Reading an antibody interface with an XRE-family HTH domain

The starting design is an antibody Fv set against the helix-turn-helix domain of an XRE-family DNA-binding transcriptional regulator from Allisonella histaminiformans. Every structure and binding effect described here is a computational prediction, not a measurement.

Target: MNAKELIGEMVNERMAKGWTQYRLAKKSGISREAIAKIERGNRTPNLTTFIVLMGAMGIEIELKKESEKK

Starting design: VH: EVQLVESGGGVVQPGRSLRLSCAASGFTVSDFYMHWVRQAPGKGPEWVAVIEPNSDTTHSADSVKGRFTISRDNSFNTLYLQMNSLGPEDTAVYYCARWDVDLGDDGRLLAEDFWGQGTLVTVSS VL: QSVLTQPPSVSGAPGQRVTISCTGSSSYDFEEYFVHWYQQLPGRAPKLLIFDDDQRPSGVPDRFSGSKSGTSASLAITGLQTEDEAYYYCQSGLGDDARWVFGGGTKVTVL

Folding the sequences together gives this model.
């Protein structure tokens, strides 16, 4: 899974919750402008920012070995 | 092609139970948020329940909490709604629905929704 | 006490513009949730028409548009056609989970 696919998962989660970028900003402490740029592909988040955004949506990130099936 | 087919509707007496099925094809049901939405005759849609992808986590509307349970069976790629203690207010067409967003190559969002044809549940004394 | 309120009906002649409002109740944090719009033809399931306040899914004509400001969202239909006679529903999120709430619906009548 590459960075674009991970950002796509983040957007899907925000949309599944019905949240605006404003609500994600409020919950995460990341500015709405930054979130908008990340989602449009105009800015790549660092790892800390990505973890904070996913955590604001209640999503924990785990590393899995390649042989595992979902 | 993605397809959702509800079944299991019918006429039941108040207080009885019914289980609805939603057979999915063209995708793996456990990979998506899956919803039940109902629509009483002459009324707008009412959201009933959701099950989260790759998880047993579910949420349901306050109007059905404790009575209705959404679940899925990955072996049959099928979504279920167990409906207990049915009353006249539960009379409706019940739809299963998938709705998701993909991020396109240009950063644009690509949203799609998929609905079954609905199955009618009538609770009558 | 509906979370989302829509007018029961609107009407217009062919070629005209109609708008449909969707208003959040005073206790609903409307600005924190996006608005979707659905078209429902008689005897059919709802079908997504506008998502994320103002975005069109593939295949939806550009005569359908959405907007959102304050505690109100709006669906506009320009160049009204007879096949646009249908029910239209707004839908938004609720709380921290993937819960949905629908408006009561608006019947569009083409005169």
């Amino acid at each position: 899974m590459n960075a674009k696919e991970l950002i796509g998962e983040m957007v899907n989660e925000r949309m599944a919750k019905g949240w605006t970028q404003y609500r994600l900003a409020k919950k995460s402490g990341i500015s709405r402008e930054a979130i908008a740029k990340i989602e449009r592909g105009n800015r790549t988040p660092n790892l800390t920012t990505f973890i904070v955004l996913m955590g604001a949506m209640g999503i924990e990130i785990e590393l899995k070995k390649e042989s595992e099936k979902k | 092609e993605v397809q959702l087919v509800e079944s299991g509707g019918g006429v039941v007496q108040p207080g009885r139970s019914l289980r609805l099925s939603c057979a999915a094809s063209g995708f793996t049901v456990s990979d998506f948020y899956m919803h039940w939405v109902r629509q009483a005759p002459g009324k707008g849609p009412e959201w009933v329940a959701v099950i989260e992808p790759n998880s047993d986590t579910t949420h349901s509307a306050d109007s059905v909490k404790g009575r209705f349970t959404i679940s899925r069976d990955n072996s049959f790629n099928t979504l279920y709604l167990q409906m207990n203690s049915l009353g006249p207010e539960d009379t409706a067409v019940y739809y299963c629905a998938r709705w998701d967003v993909d991020l396109g190559d240009d950063g644009r969002l690509l949203a799609e929704d998929f609905w079954g044809q609905g199955t009618l549940v009538t609770v009558s004394s | 006490q509906s979370v989302l309120t829509q007018p029961p009906s609107v009407s217009g002649a062919p070629g005209q513009r109609v708008t449909i409002s969707c208003t959040g109740s005073s206790s609903y944090d409307f600005e924190e949730y996006f608005v979707h719009w659905y078209q429902q033809l008689p005897g059919r399931a709802p079908k997504l028409l506008i998502f994320d306040d103002d975005q069109r899914p593939s295949g939806v004509p550009d005569r359908f548009s959405g907007s959102k400001s304050g505690t109100s969202a709006s669906l506009a239909i320009t160049g009204l056609q007879t096949e646009d006679e249908a029910y239209y529903y707004c839908q938004s999120g609720l709380g921290d989970d993937a819960r949905w709430v629908f408006g009561g619906g608006t019947k569009v009548t083409v005169l």

Residues are numbered sequentially along each chain. The heavy chain lies along the target's helix from Lys4 to Ala16. The light chain covers the loop from Gly18 to Thr20 and reaches Tyr22, Arg23, Lys26 and Lys27 beyond it. This is the first working design.

What do light E32Q and F34Y do together? They are predicted to weaken binding greatly, and no reliable pose emerges. In the working design, CDR-L1 Glu32 forms salt bridges with target Arg23 and Lys26, while Phe34 lies against Met15, Gly18 and Trp19. Lost charge or an ill-fitting hydroxyl could be responsible.

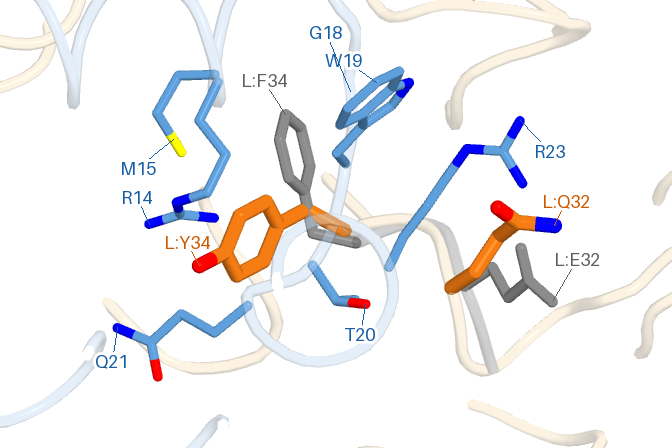
Light E32Q and F34Y overlaid on the earlier pose near target Gly18, Trp19 and Arg23, with old side chains gray, new ones orange and target residues blue. Each close-up shows one of several predicted models, with close polar atoms joined by dashes; a bond that most other predictions lack is treated as absent in the text.

How does a candidate with heavy Y33I and D106E fare? Predicted affinity falls sharply, with no dependable pose. CDR-H1 Tyr33 hydrogen-bonds to target Glu13 and touches Ala16, whereas Asp106 has no steady contact. Losing the tyrosine is the likelier cause.

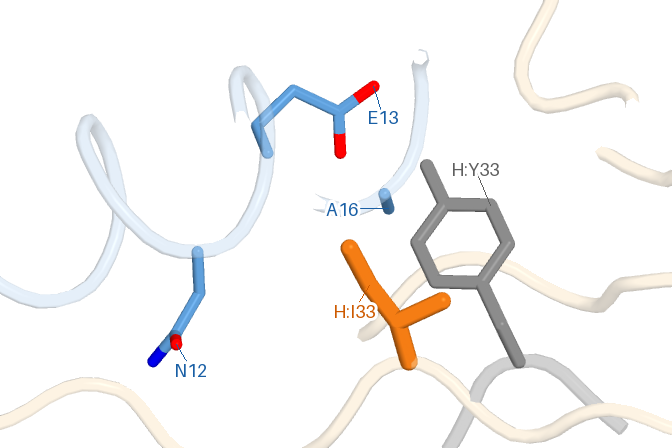
Heavy Y33I beside target Asn12, Glu13 and Ala16.

What follows from heavy D100N and A111V with light D54N? Predicted affinity rises markedly, and all three enter the working design. In CDR-H3, Asn100 gives up a faint contact with target Asn12, and Val111 just reaches Met15. Light Asn54 stays off the target. Elsewhere, light Tyr33 gains a hydrogen bond to Arg23 and light Ala98 meets Ala16, while light Phe34 leaves Met15. These small shifts do not single out a cause.

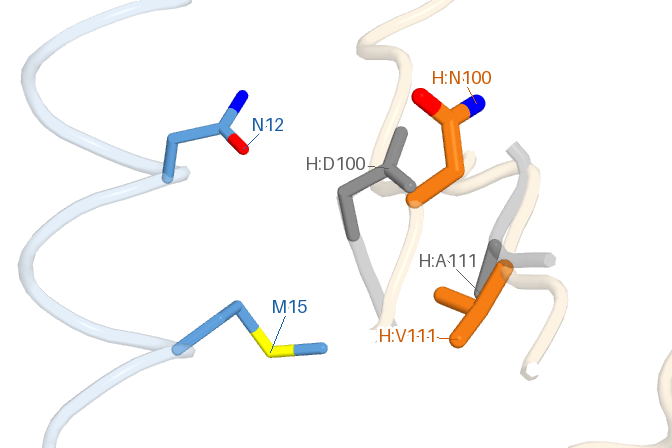
Heavy D100N and A111V near target Asn12 and Met15.

What about light F51Y, G93W and D96Q? The set is predicted to be very damaging. Framework position 51 still only grazes target Met15. In CDR-L3, Trp93 adds contacts from Ala16 to Gly18, but Gln96 lacks the salt bridges Asp96 makes with Arg23 and Lys27. Heavy-chain packing on Ile7 and Met15 also slips. The added bulk apparently cannot repay these losses.

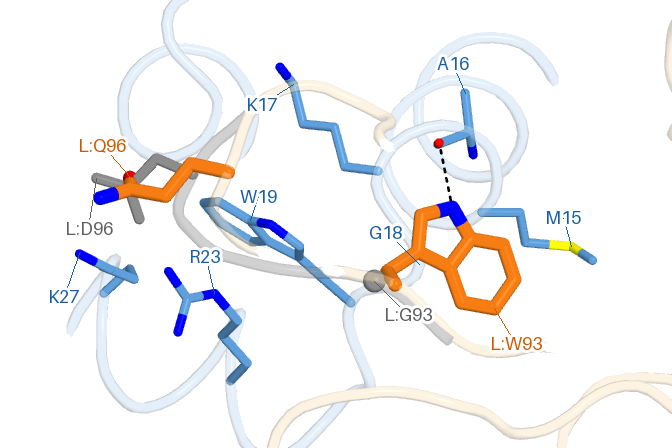
Light G93W and D96Q among target Ala16, Lys17, Gly18, Arg23 and Lys27.

How do heavy F32Y and Y33F combine with light E32G? Predicted affinity decreases steeply. Heavy position 32 stays off the target, and heavy Phe33 keeps its packing but cannot hydrogen-bond to Glu13. Light Gly32 retains backbone bonds to Thr20 and loses both salt bridges, though light Asp29 picks up Arg23. Heavy Val101 also lets go of Asn12, so several explanations compete.

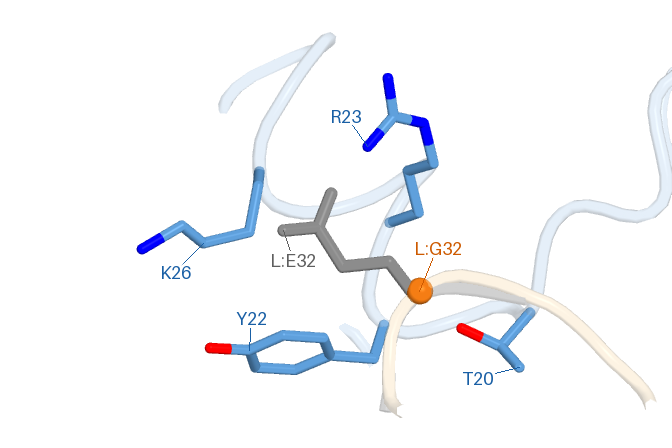
Light E32G beside target Thr20, Tyr22, Arg23 and Lys26.

What happens with light E32Q, F34L and G95D? They are predicted to be tolerated, with no clear gain, and are not kept. Gln32 trades its salt bridges for a hydrogen bond to target Arg23. Leu34 keeps the backbone bond to Gly18 and reaches Met15, while Asp95 preserves the one to Trp19. In hindsight, F34Y looks the likelier problem in the first candidate, although the surrounding sequence differs.

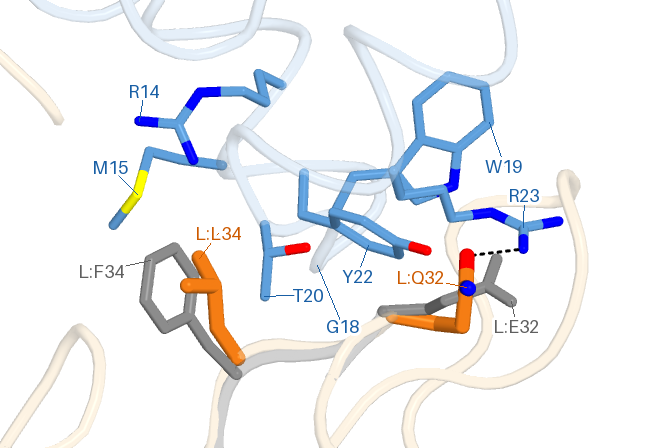
Light E32Q and F34L near target Met15, Gly18, Thr20 and Arg23.

What is the effect of light G95R and D96F? They are predicted to weaken binding severely, leaving the pose unresolved. Gly95 bonds through its backbone to target Trp19, and Asp96 pairs with Arg23 and Lys27. Removing an acid and adding a base probably suits this positive patch poorly.

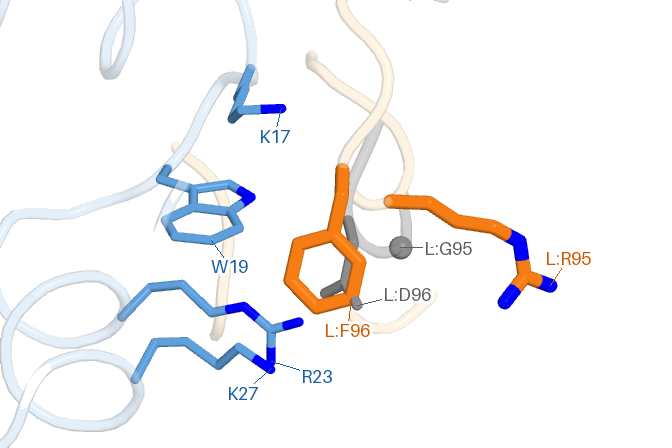
Light G95R and D96F near target Lys17, Trp19, Arg23 and Lys27.

Where do light E32S, Y33N and D52Q lead? Predicted affinity drops a long way, and the placement becomes uncertain. The changes remove Glu32's charge, the Tyr33 ring that rests on target Trp19 and Arg23, and the CDR-L2 aspartate touching Met15. Smaller CDR-L1 side chains may leave too little to hold the target's loop.

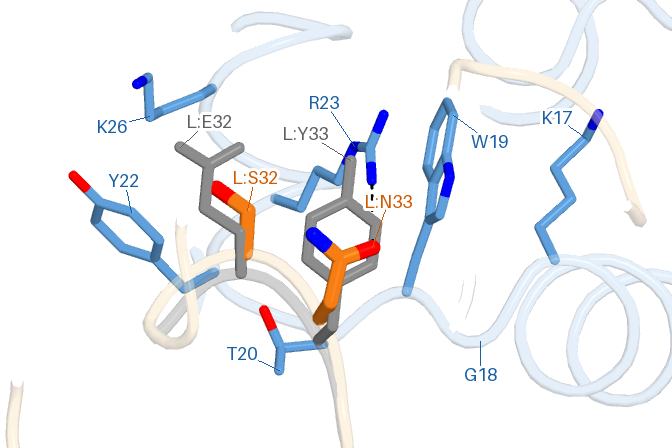
Light E32S and Y33N beside target Trp19, Thr20, Arg23 and Lys26.

And heavy Y33H with light Y33N and D96F? This candidate is predicted to be highly damaging and yields no trustworthy pose. It alters the partner of target Glu13 along with two partners of Arg23, so the blame cannot be divided.

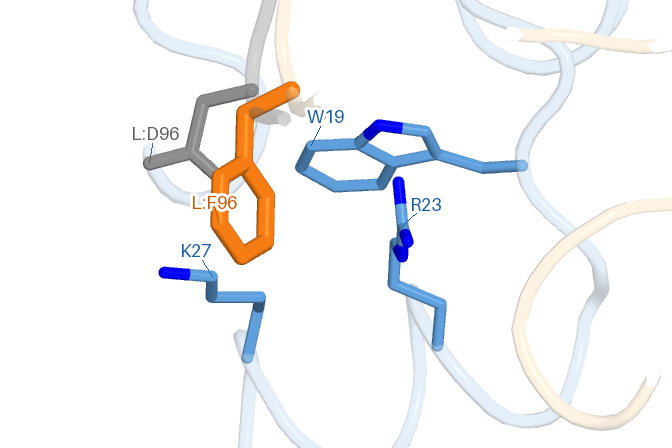
Light D96F near target Trp19, Arg23 and Lys27.

What comes of heavy R108G with light Y33N and A98P? Predicted affinity falls heavily, without a settled pose. Heavy Arg108 has no steady target contact, and light Ala98 touches Ala16. Glycine and proline could disturb their loops, but the recurring loss of light Tyr33 makes its ring a suspect.

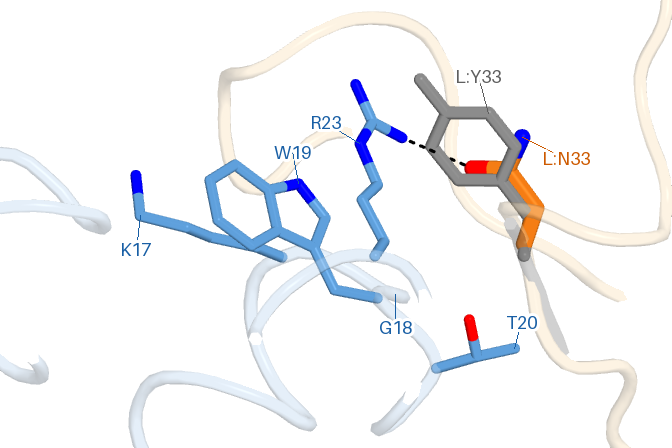
Light Y33N near target Gly18, Trp19, Thr20 and Arg23.

How does the pairing of heavy W99F and light F34I perform? It is predicted to strengthen binding, and both changes join the working design. Heavy Phe99 gives up tryptophan's contact with target Met15. Light Ile34 picks up Met15, leaves Trp19 and keeps the backbone bond to Gly18. A branched aliphatic side chain may fit here better, but neither change is tested alone. The gain comes despite lost hydrogen bonds from light Tyr33 and Gly95.

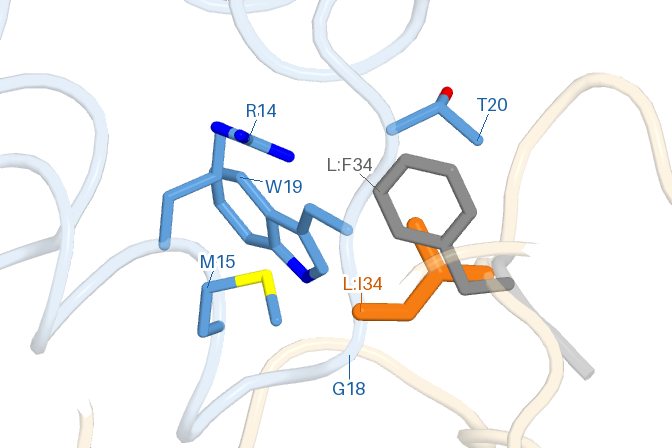
Light F34I beside target Met15, Gly18, Trp19 and Thr20.

What do heavy F32A and D113A do alongside light D97P? Predicted affinity decreases greatly, and the pose shifts. Neither heavy residue has a steady target contact, and light Asp97 only brushes Lys17. Yet neighboring light Asp96 loses its bonds to Lys17 and Lys27, suggesting an indirect effect through loop shape.

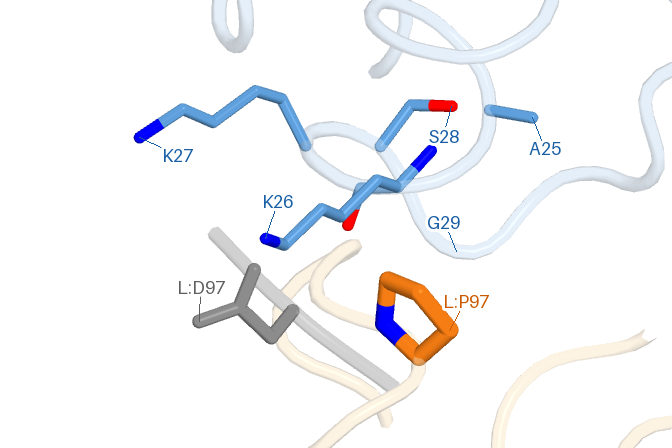
Light D97P near target Lys26, Lys27 and Ser28, with the earlier binder overlaid on the new pose.

What results from heavy L103H and G104Y with light Y33P? They are predicted to weaken binding drastically, and no credible pose remains. In the working design, heavy Leu103 nestles against target Ile7 and Gly8, and Gly104 bonds through its backbone to Lys4. Rings may crowd this CDR-H3 turn, while proline removes the light chain's aromatic contact with Trp19.

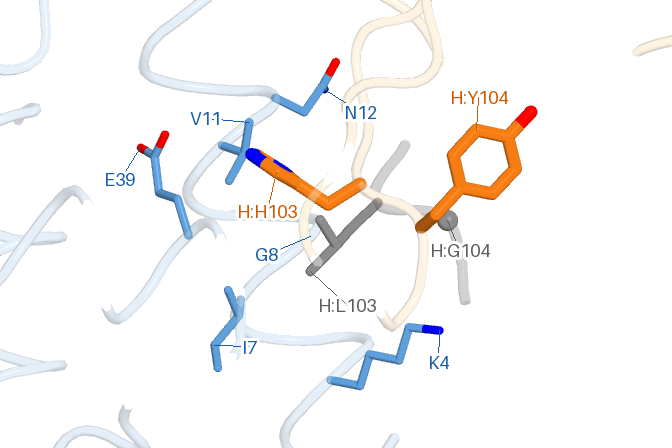
Heavy L103H and G104Y overlaid on the earlier pose near target Lys4, Ile7 and Gly8.

How do light Y33N, D96E and A98S turn out? Predicted affinity falls substantially, with the pose in doubt. Glu96 keeps the charge that faces target Arg23 and Lys27, and position 98 has only faint contacts to lose. Suspicion returns to Tyr33, though glutamate's extra length could also matter.

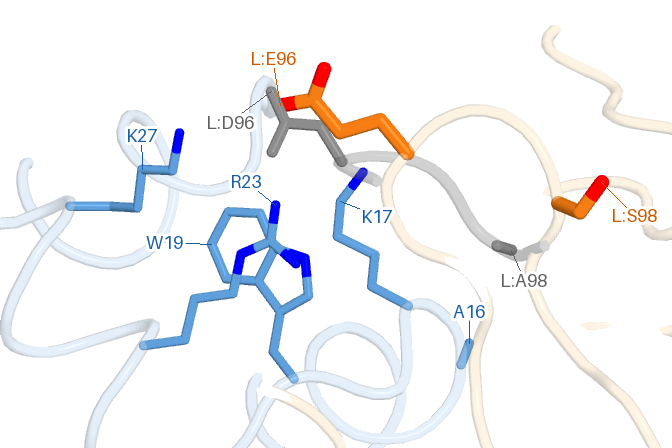
Light D96E and A98S near target Ala16, Lys17, Arg23 and Lys27.

What happens with just heavy Y33F and light E32G? Predicted affinity is essentially unchanged, and the working design stands. Heavy Phe33 still lies against target Glu13 and Ala16. Light Gly32 holds Thr20 through its backbone, while light Asp29 and Tyr33 form bonds to Arg23. The hydroxyl and glutamate side chain thus seem dispensable here. That casts suspicion on heavy F32Y in the earlier trio, although the working design has since changed.

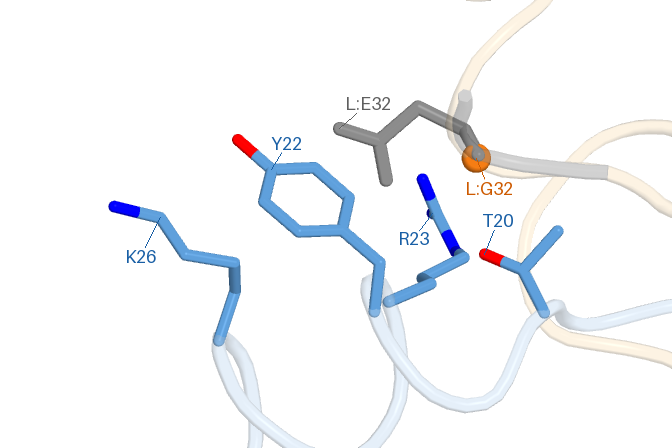
Light E32G near target Thr20, Tyr22, Arg23 and Lys26.

The best design overall carries heavy W99F, D100N and A111V with light F34I and D54N. Its interface is confidently modelled, and its predicted affinity is far above that of the start.

Final design: VH: EVQLVESGGGVVQPGRSLRLSCAASGFTVSDFYMHWVRQAPGKGPEWVAVIEPNSDTTHSADSVKGRFTISRDNSFNTLYLQMNSLGPEDTAVYYCARFNVDLGDDGRLLVEDFWGQGTLVTVSS VL: QSVLTQPPSVSGAPGQRVTISCTGSSSYDFEEYIVHWYQQLPGRAPKLLIFDDNQRPSGVPDRFSGSKSGTSASLAITGLQTEDEAYYYCQSGLGDDARWVFGGGTKVTVL

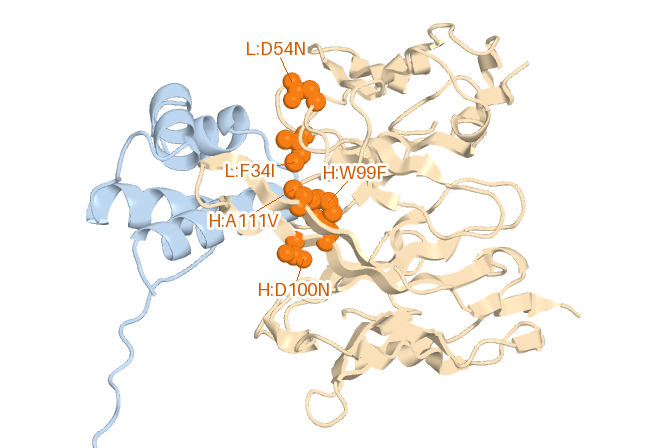
The final complex, with the target pale blue, the binder pale orange and side chains that differ from the start as orange spheres.

On the target's first helix, the predictions favor hydrophobic heavy Val101, Leu103 and Leu109, with Gly104 and acidic Asp105 meeting Lys4. Heavy position 33 appears to suit tyrosine or phenylalanine against Glu13 and Ala16.

Around the target's loop, they favor backbone bonds from light positions 31, 32 and 34 to Thr20 and Gly18, with isoleucine or leucine at 34 reaching Met15. They also favor keeping light Tyr33 on Trp19 and Arg23, and light Asp96 facing Arg23 and Lys27. Every candidate replacing either fares far worse, though always alongside other changes. The side chain at light 32 is more negotiable.

The predictions argue against adding positive charge near Arg23 and Lys27, or bulky rings at light 93 and heavy 104. They also suggest caution with loop prolines and with heavy Phe32, which may support the interface without touching the target.